Side-chain replacements in a minibinder against DinB

The target is the damage-inducible protein DinB from Roseobacteraceae, or possibly one domain of it. The binding site is a mostly helical surface with a short stretch of loop, and it mixes charged, polar and hydrophobic side chains.

Target sequence: MITPAYCVTMARYNTWQNRQIARAMDKLDEAALTQDRGAFFGSILATANHLLWGDRTWMARFGVGEAPGGRPRDGATLTPTHAVWYSERYRMDGQIEIWAERQSSVDLTGNLTWYSPAAGREMSKPVGLCVAHMFNHQTHHRGQIHAMLTAAGVDPGDTDLFLMPDPS

The binder is a 66-residue miniprotein that meets this site with two helices.

Starting binder sequence: MEELIKRLIKLTKLLHGIIGEFIYYLRKVLKNPGKVNEYTFKDYEVYLKVIKEMADDIIKTYEEIQ

Here is the predicted structure of the unmutated complex.
Amino acid sequence: MITPAYCVTMARYNTWQNRQIARAMDKLDEAALTQDRGAFFGSILATANHLLWGDRTWMARFGVGEAPGGRPRDGATLTPTHAVWYSERYRMDGQIEIWAERQSSVDLTGNLTWYSPAAGREMSKPVGLCVAHMFNHQTHHRGQIHAMLTAAGVDPGDTDLFLMPDPS
Amino acid sequence: MEELIKRLIKLTKLLHGIIGEFIYYLRKVLKNPGKVNEYTFKDYEVYLKVIKEMADDIIKTYEEIQ
């Protein structure tokens, strides 16, 4: 379903996009970042926090770092300010890139098994589906953040994957 | 061995980057002192904690080489 090259590409895209979003968020004060704008999680910061919470949860399931615990809505308050959010996001992005660079084709076959509090039971799903979901979840919530940033008058920058700078 | 050295290089570049972000944050505070609030020093503490954690990651990787 997915390849090691896909993982590396999407991990780099995640880093590239999060750094652009962080710079855009830096142009707003905390009141603007926490203002309820009608998004599913309300505000820019709450949506960014939920996304970070989701990545920590998935990366722990993949064997990297510690799960944050709680429910998805508990993630909306994971960090109190955008500066704290970005410091923790920065480390998570590096962890995702290192994890992606270590994946082989064999690592991406077979099933991932975890206990799902949301389902109330053990879940077993293809590793490739879970990885694709993590990256899709990132894009979904970055889309929400992008919409809120532009409505607030801030340009979040380019999003087209083919515009991502080369790694060298 | 080669894989561990490549990982050490990447981790060290990431540490260099987050230190740069901390300097950017400090300079921004100096330029806008009227925006300093009760959370400014809490944010500073968390940045330093993250920097320490990333340095620890480097140390762990270095120890695996030996």
């Amino acid at each position: 379903m997915i390849t090691p090259a896909y993982c590396v590409t999407m991990a780099r895209y995640n880093t590239w996009q999060n750094r652009q979003i962080a710079r855009a968020m830096d142009k707003l004060d905390e009141a603007a970042l926490t203002q309820d704008r009608g998004a599913f999680f309300g505000s820019i910061l709450a949506t960014a926090n939920h996304l970070l919470w989701g990545d920590r949860t998935w990366m722990a399931r993949f064997g990297v770092g510690e799960a944050p615990g709680g429910r998805p809505r508990d993630g909306a308050t994971l960090t109190p300010t955008h500066a704290v959010w970005y410091s923790e996001r920065y480390r998570m992005d590096g962890q995702i890139e290192i994890w992606a660079e270590r994946q082989s084709s064999v690592d991406l076959t077979g099933n991932l098994t975890w206990y799902s509090p949301a389902a109330g039971r053990e879940m077993s799903k293809p590793v490739g589906l879970c990885v694709a979901h993590m990256f899709n979840h990132q894009t979904h919530h970055r889309g929400q953040i992008h919409a809120m940033l532009t409505a607030a008058g801030v340009d979040p920058g380019d999003t087209d994957l083919f515009l991502m700078p080369d790694p060298s | 061995m080669e894989e561990l050295i490549k990982r050490l290089i990447k981790l060290t570049k990431l540490l260099h980057g987050i230190i740069g972000e901390f300097i950017y944050y400090l300079r921004k505070v100096l330029k806008n002192p009227g925006k300093v609030n009760e959370y400014t020093f809490k944010d500073y503490e968390v940045y330093l904690k993250v920097i320490k954690e990333m340095a620890d990651d480097i140390i762990k990787t270095y120890e695996e080489i030996q």

All structures and binding effects here, however plausible, are computed rather than measured. Each round makes one or more replacements in the current lead, the best binder so far, and is judged against it. Target residues are labelled as such; all others belong to the binder.

Round 1. Would E53N+D57A make the binder better? Result: Probably not; it looks far worse in the prediction. In the starting design, E53 and D57 on helix 2 both form salt bridges with target R91, and E53 also packs against it. Asparagine and alanine remove both negative charges, and the variant has no reliable modelled position on the target. Charge pairing with this arginine probably matters, though the shares of the two acids cannot be separated. The starting design remains the current lead.

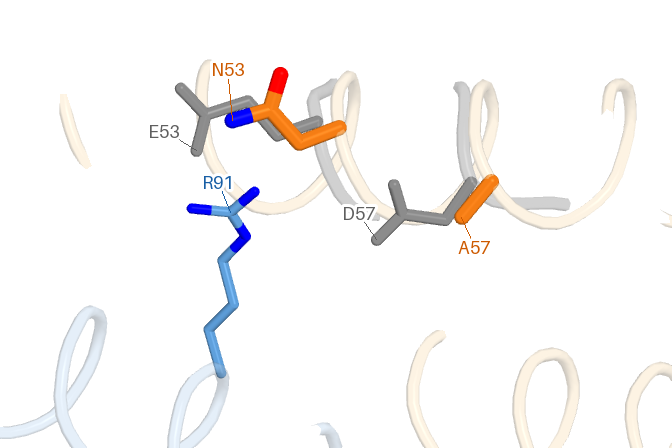
E53N+D57A beside target R91, with old side chains in gray, new ones in orange and the target in blue. Throughout, dashed lines are the polar contacts of just the one model drawn; some don't hold up in repeat predictions, and the text doesn't count them.

Round 2. Is R7Q+G17E a gain-of-affinity change? Result: No, predicted affinity falls sharply. On helix 1, R7 rests against target I98 and R102, despite sharing the latter's positive charge, while G17 only grazes target Y90. Glutamine should ease the repulsion, and glutamate adds bulk and charge where there was no side chain. The variant cannot be placed with confidence, so contacts do not reveal which replacement does the damage. Neither is kept.

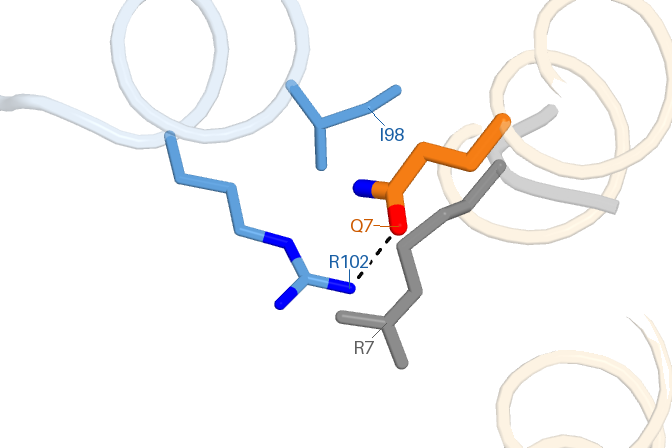
R7Q with target I98 and R102.

Round 3. Is Y24E+D43E harmful or helpful? Result: Very harmful, according to the prediction. Y24 on helix 1 packs against target D26 and hydrogen-bonds to it. D43 on helix 2 hydrogen-bonds to target T81 and nestles against target T81, A83 and V84. No dependable binding arrangement emerges for the variant. E24 may repel target D26, and the longer E43 may fit the loop poorly, but neither effect is isolated. The pair is dropped.

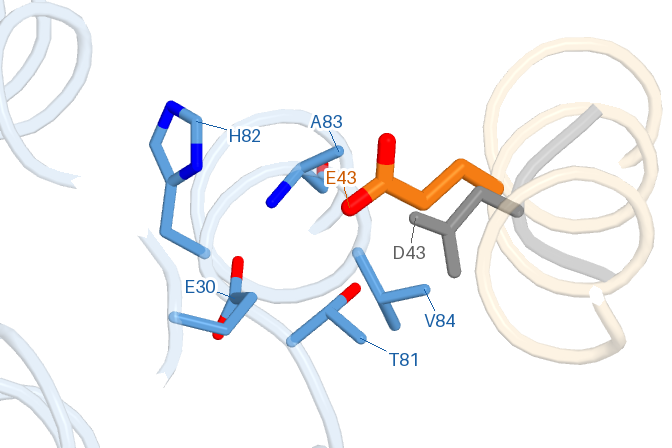
D43E, laid onto the earlier design's pose, near target T81, A83 and V84.

Round 4. If we swap in V50Y+M54Q, does the binder hold onto the target any differently? Result: Yes, its predicted hold is far weaker. On helix 2, V50 lies against target S87 and R91, and M54 against target Y90 and R91. The variant's placement is uncertain. Tyrosine could crowd the space that valine fills, while polar glutamine could be a poor match for the target's aromatic ring; either or both may be responsible. The current lead stands.

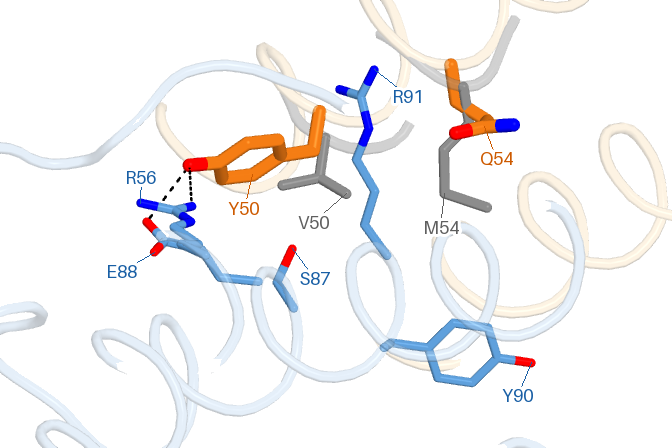
V50Y+M54Q among target S87, E88, Y90 and R91.

Round 5. Would L11Y+Y25Q improve the binder? Result: Probably not; predicted binding is worse. Both positions are on helix 1. Y11 touches target I98 as leucine does, and Q25 brushes target A83, where Y25 has no consistent contact. Elsewhere, I18 gains packing with target S87, but K10 stops packing against target E101, and L14 and I18 lose their backbone hydrogen bonds with target Y90. This suggests that the helix settles less favorably. Neither replacement is carried forward.

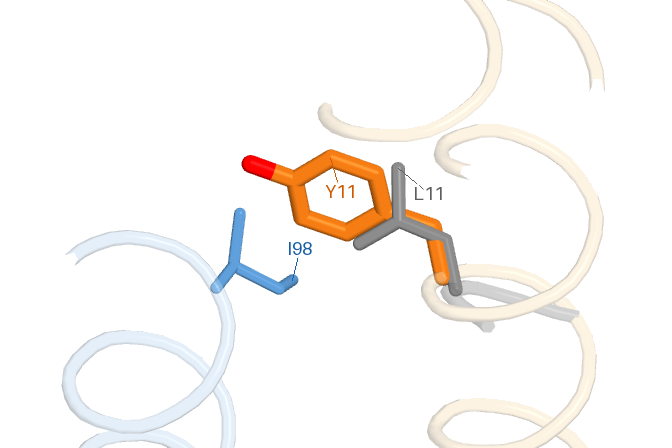
L11Y next to target I98.

Round 6. Is D43G a gain-of-affinity replacement? Result: No, it reduces computed affinity. Glycine removes the helix 2 side chain that hydrogen-bonds to target T81 and also touches target A83 and V84, and the variant finds no convincing docked position. Because this replacement comes alone, it points to a real role for D43 in the model. Lost contacts are a likely cause, and glycine's flexibility may also loosen the helix. D43 stays.

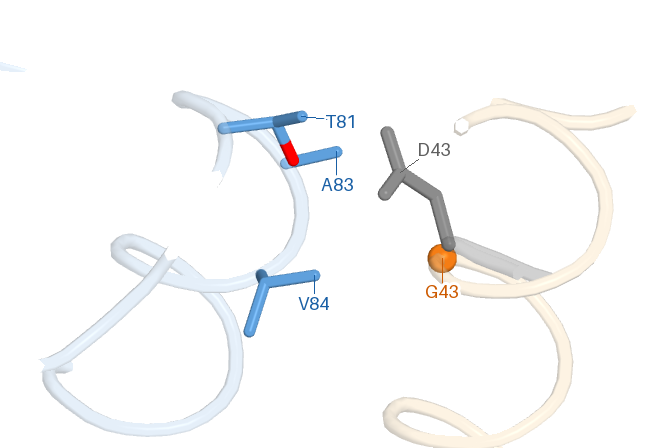
D43G with target T81, A83 and V84.

Round 7. Is M54Y harmful or helpful? Result: Helpful, apparently, with a large predicted gain. Tyrosine on helix 2 meets the same partners as methionine, target Y90 and R91. Its broad, rigid ring plausibly fits better against an aromatic neighbor and the flat, charged end of an arginine. V46 also gains packing with target S87, while R7 stops packing against target I98 and E53 against target R91. The M54Y variant becomes the current lead.

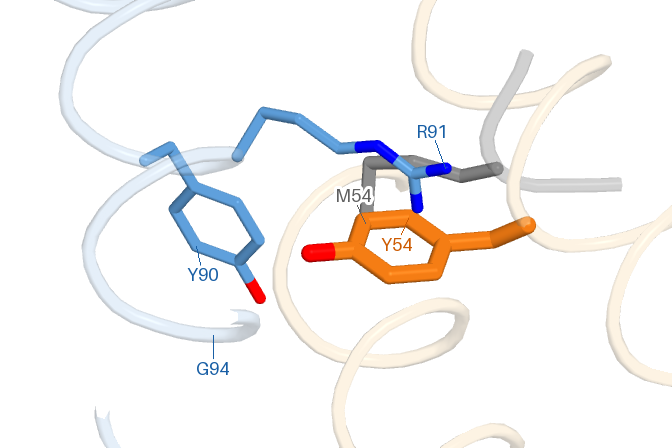
M54Y beside target Y90, R91 and G94.

Round 8. With Y39Q+Y44M swapped in, does the binder grip the target any differently? Result: Yes, it is predicted to hold on far better. Neither of these helix 2 tyrosines has a lasting target contact. Q39 now lies against the loop at target P80 and T81, whereas M44 still has no regular partner. V46 shifts its packing from target S87 to target E88. The loop contact may help, as may an indirect effect of M44, so the credit belongs to the pair. Both join the current lead.

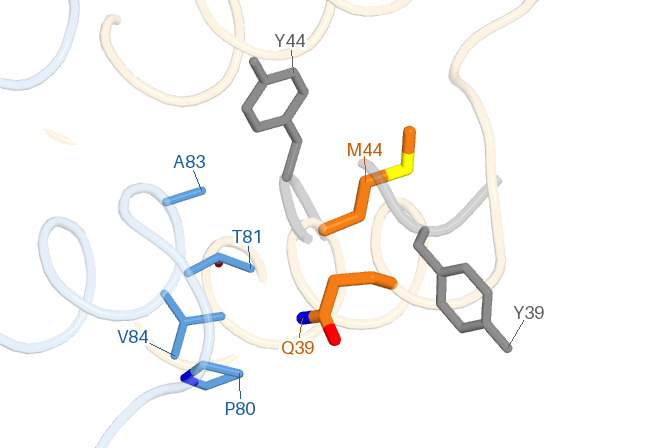
Y39Q+Y44M with target P80, T81, A83 and V84.

Round 9. Would G17A+Q39A make a better binder? Result: Probably not; it looks far worse in the model. On helix 1, A17 grazes target Y90 much as glycine does. On helix 2, the short A39 gives up glutamine's packing with target P80 and T81. That is the visible loss, but it need not account for so large a drop, and an effect of the added methyl group at 17 cannot be excluded. The current lead keeps G17 and Q39.

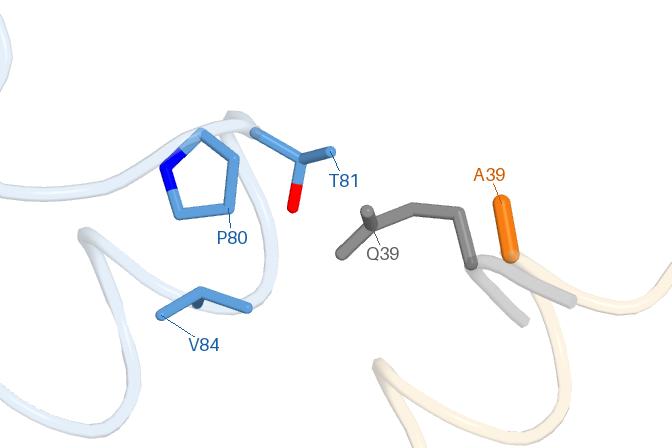
Q39A near target P80, T81 and V84.

Round 10. Does Y54A raise affinity? Result: No, predicted affinity falls. Y54 packs against target Y90 and R91, whereas alanine scarcely reaches the arginine. I18, E21 and D43 pick up some packing, but K10 loses its salt bridge and packing with target E97, and L14 its backbone hydrogen bond with target Y90. Together with round 7, this suggests that this spot on helix 2 rewards a large aromatic side chain. Y54 is retained.

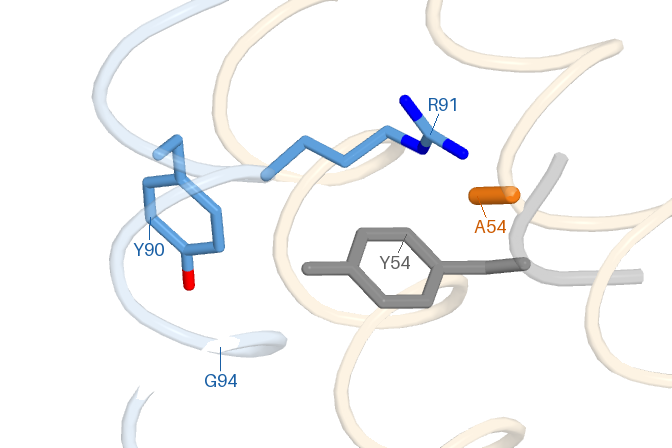
Y54A with target Y90, R91 and G94.

Round 11. Is G17E+I18F harmful or helpful? Result: Neither, apparently; computed binding is about the same. Where glycine on helix 1 only skims target Y90, E17 packs against it, hydrogen-bonds to it and forms a salt bridge with target R19. F18 touches target S87 and Y90 but lacks isoleucine's backbone hydrogen bond with the latter. V46 and Y47 lose packing with target E88 and S87, respectively, so gains and losses may cancel. G17E, also part of round 2, is evidently tolerated in this setting. The current lead is unchanged.

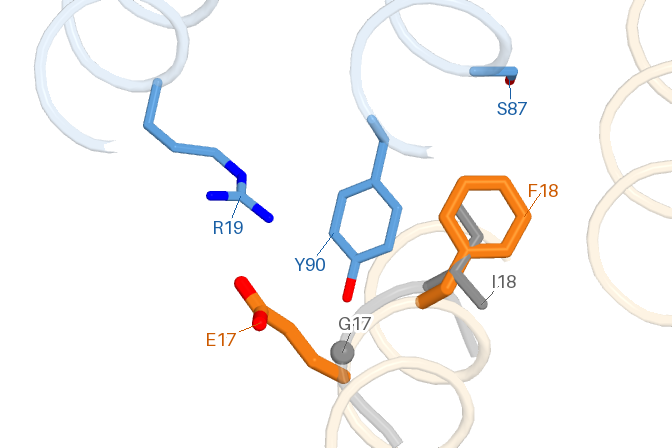
G17E+I18F beside target R19, S87 and Y90.

Round 12. If we swap in Q39I, does the binder's hold change? Result: Not really; it is predicted to be much as before. Isoleucine on helix 2 only brushes target T81, giving up glutamine's packing along the loop. D43 gains packing with target T81 and Y47 with target A83, while Y24 loses its hydrogen bond to target D26. Neighbors may be compensating, which cautions against explaining rounds 8 and 9 by glutamine's contacts alone. Q39 stays.

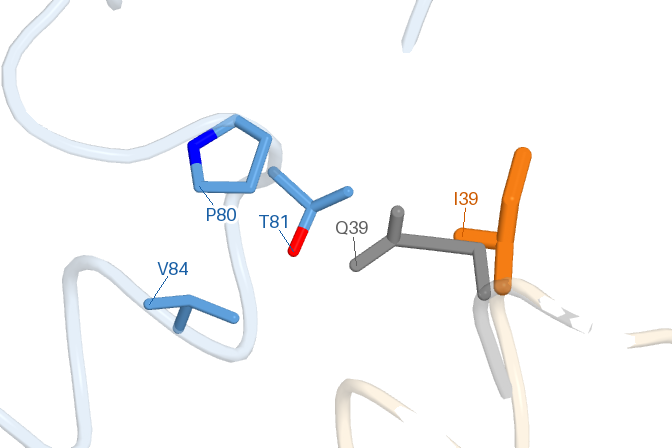
Q39I with target P80, T81 and V84.

Round 13. Would L14H make the binder better? Result: Probably not; modelled binding is worse. L14 on helix 1 sits against target Y90 and G94. Histidine keeps the backbone hydrogen bond and the contact with target G94, but no longer packs against target Y90. New contacts from E21 to target Y86 and Y90, and from Y24 to target R23, apparently do not make up for this. The patch probably suits hydrophobic leucine better than a polar ring, and L14 is kept.

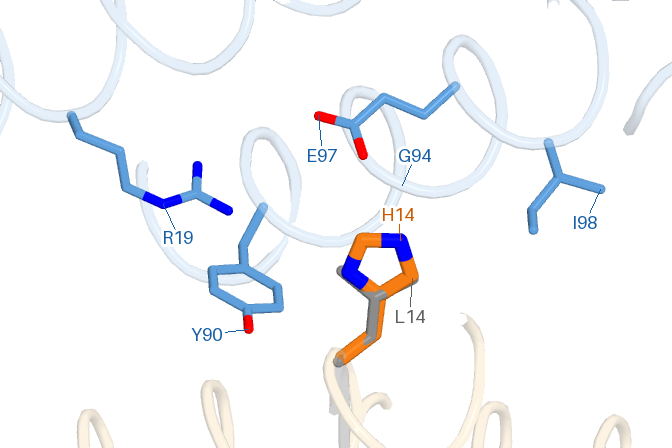
L14H among target Y90, G94, E97 and I98.

Round 14. Is Y25M+K28V a gain-of-affinity change? Result: No, it greatly reduces predicted affinity. On helix 1 of the current lead, Y25 rests on target A83 and K28 forms a salt bridge with target D26. M25 makes only glancing contact, and V28 has no stable partner. Y47 gains packing with target A83, but Y24 loses its hydrogen bond to target D26. Depriving that aspartate of both polar partners is a plausible cause, though losing the ring at 25 may contribute. The pair is dropped.

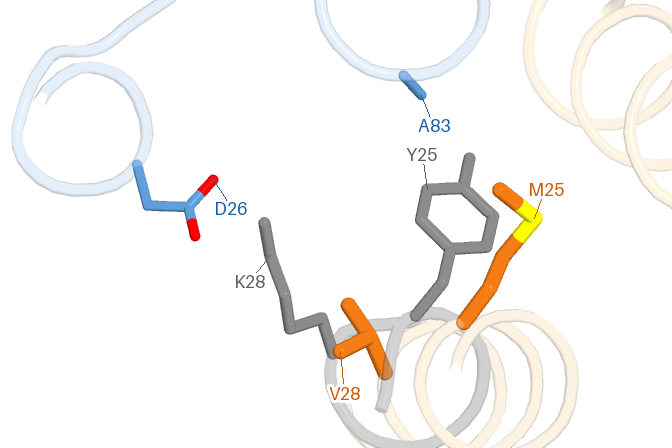
Y25M+K28V with target D26 and A83.

Round 15. Is V46S harmful or helpful? Result: Helpful, by the prediction. Valine on helix 2 packs against target V84 and E88. Serine keeps the first contact and trades the second for a hydrogen bond to target S87. E21 also gains a hydrogen bond to target Y86, and Y47 gains packing with target A83. A small hydroxyl side chain seems to suit this partly polar spot, offering a bond that valine's cannot make. V46S enters the current lead.

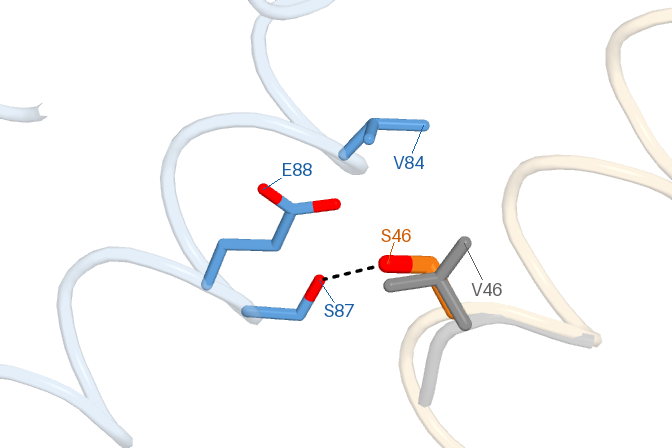
V46S beside target V84, S87 and E88.

Round 16. With E21F in place, does the binder hold onto the target any differently? Result: Not really; its expected hold is about the same. E21 on helix 1 forms a salt bridge with target R23 and both hydrogen-bonds to and packs against target Y86. Phenylalanine gives up the polar bonds and lies against target Y86 and Y90, while Y24 gains packing with target D26. Aromatic contact may roughly repay the lost bonds. The current lead keeps E21.

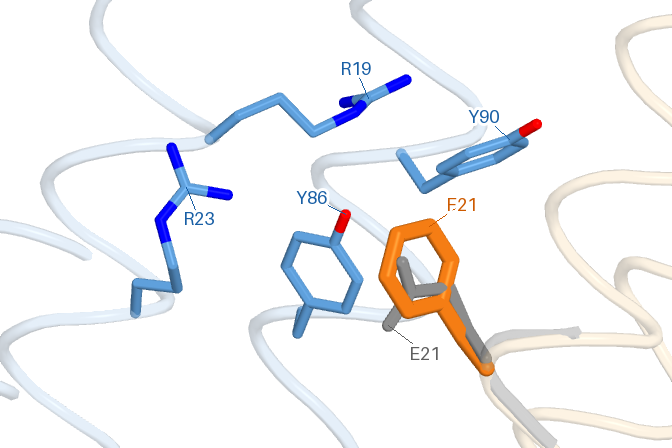
E21F with target R19, R23, Y86 and Y90.

The best design in the series carries Y39Q+Y44M+V46S+M54Y. It is predicted to bind far better than the start, and its interface is modelled with confidence.

Final binder sequence: MEELIKRLIKLTKLLHGIIGEFIYYLRKVLKNPGKVNEQTFKDMESYLKVIKEYADDIIKTYEEIQ

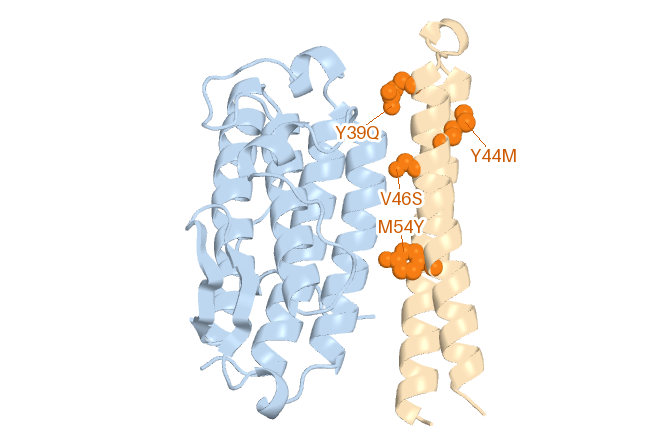
The whole final complex, with the target in pale blue, the binder in pale orange and the side chains that differ from the start as orange spheres.

What does this target want from a binder? The predictions favor an interface built around target Y90 and R91: tyrosine at binder position 54 against both, hydrophobic leucine at 14 against target Y90 and G94, and acids at 53 and 57, tested only together, to pair with the arginine. Along helix 2 they favor aspartate at 43 and serine at 46, which hydrogen-bond to target T81 and S87. Q39 with M44 is favored over the two tyrosines, although isoleucine serves about as well at 39. Near target D26, paired replacements suggest keeping a hydrogen-bond donor at 24 and a positive charge at 28.

Position 21 accepts glutamate or phenylalanine, and G17E+I18F is tolerated, so new contacts do not always bring a predicted gain. The predictions disfavor glycine at 43, alanine at 54 and histidine at 14, along with the combinations R7Q+G17E, V50Y+M54Q, L11Y+Y25Q and G17A+Q39A. They also weigh heavily against the variants that leave target R91 or D26 without oppositely charged partners.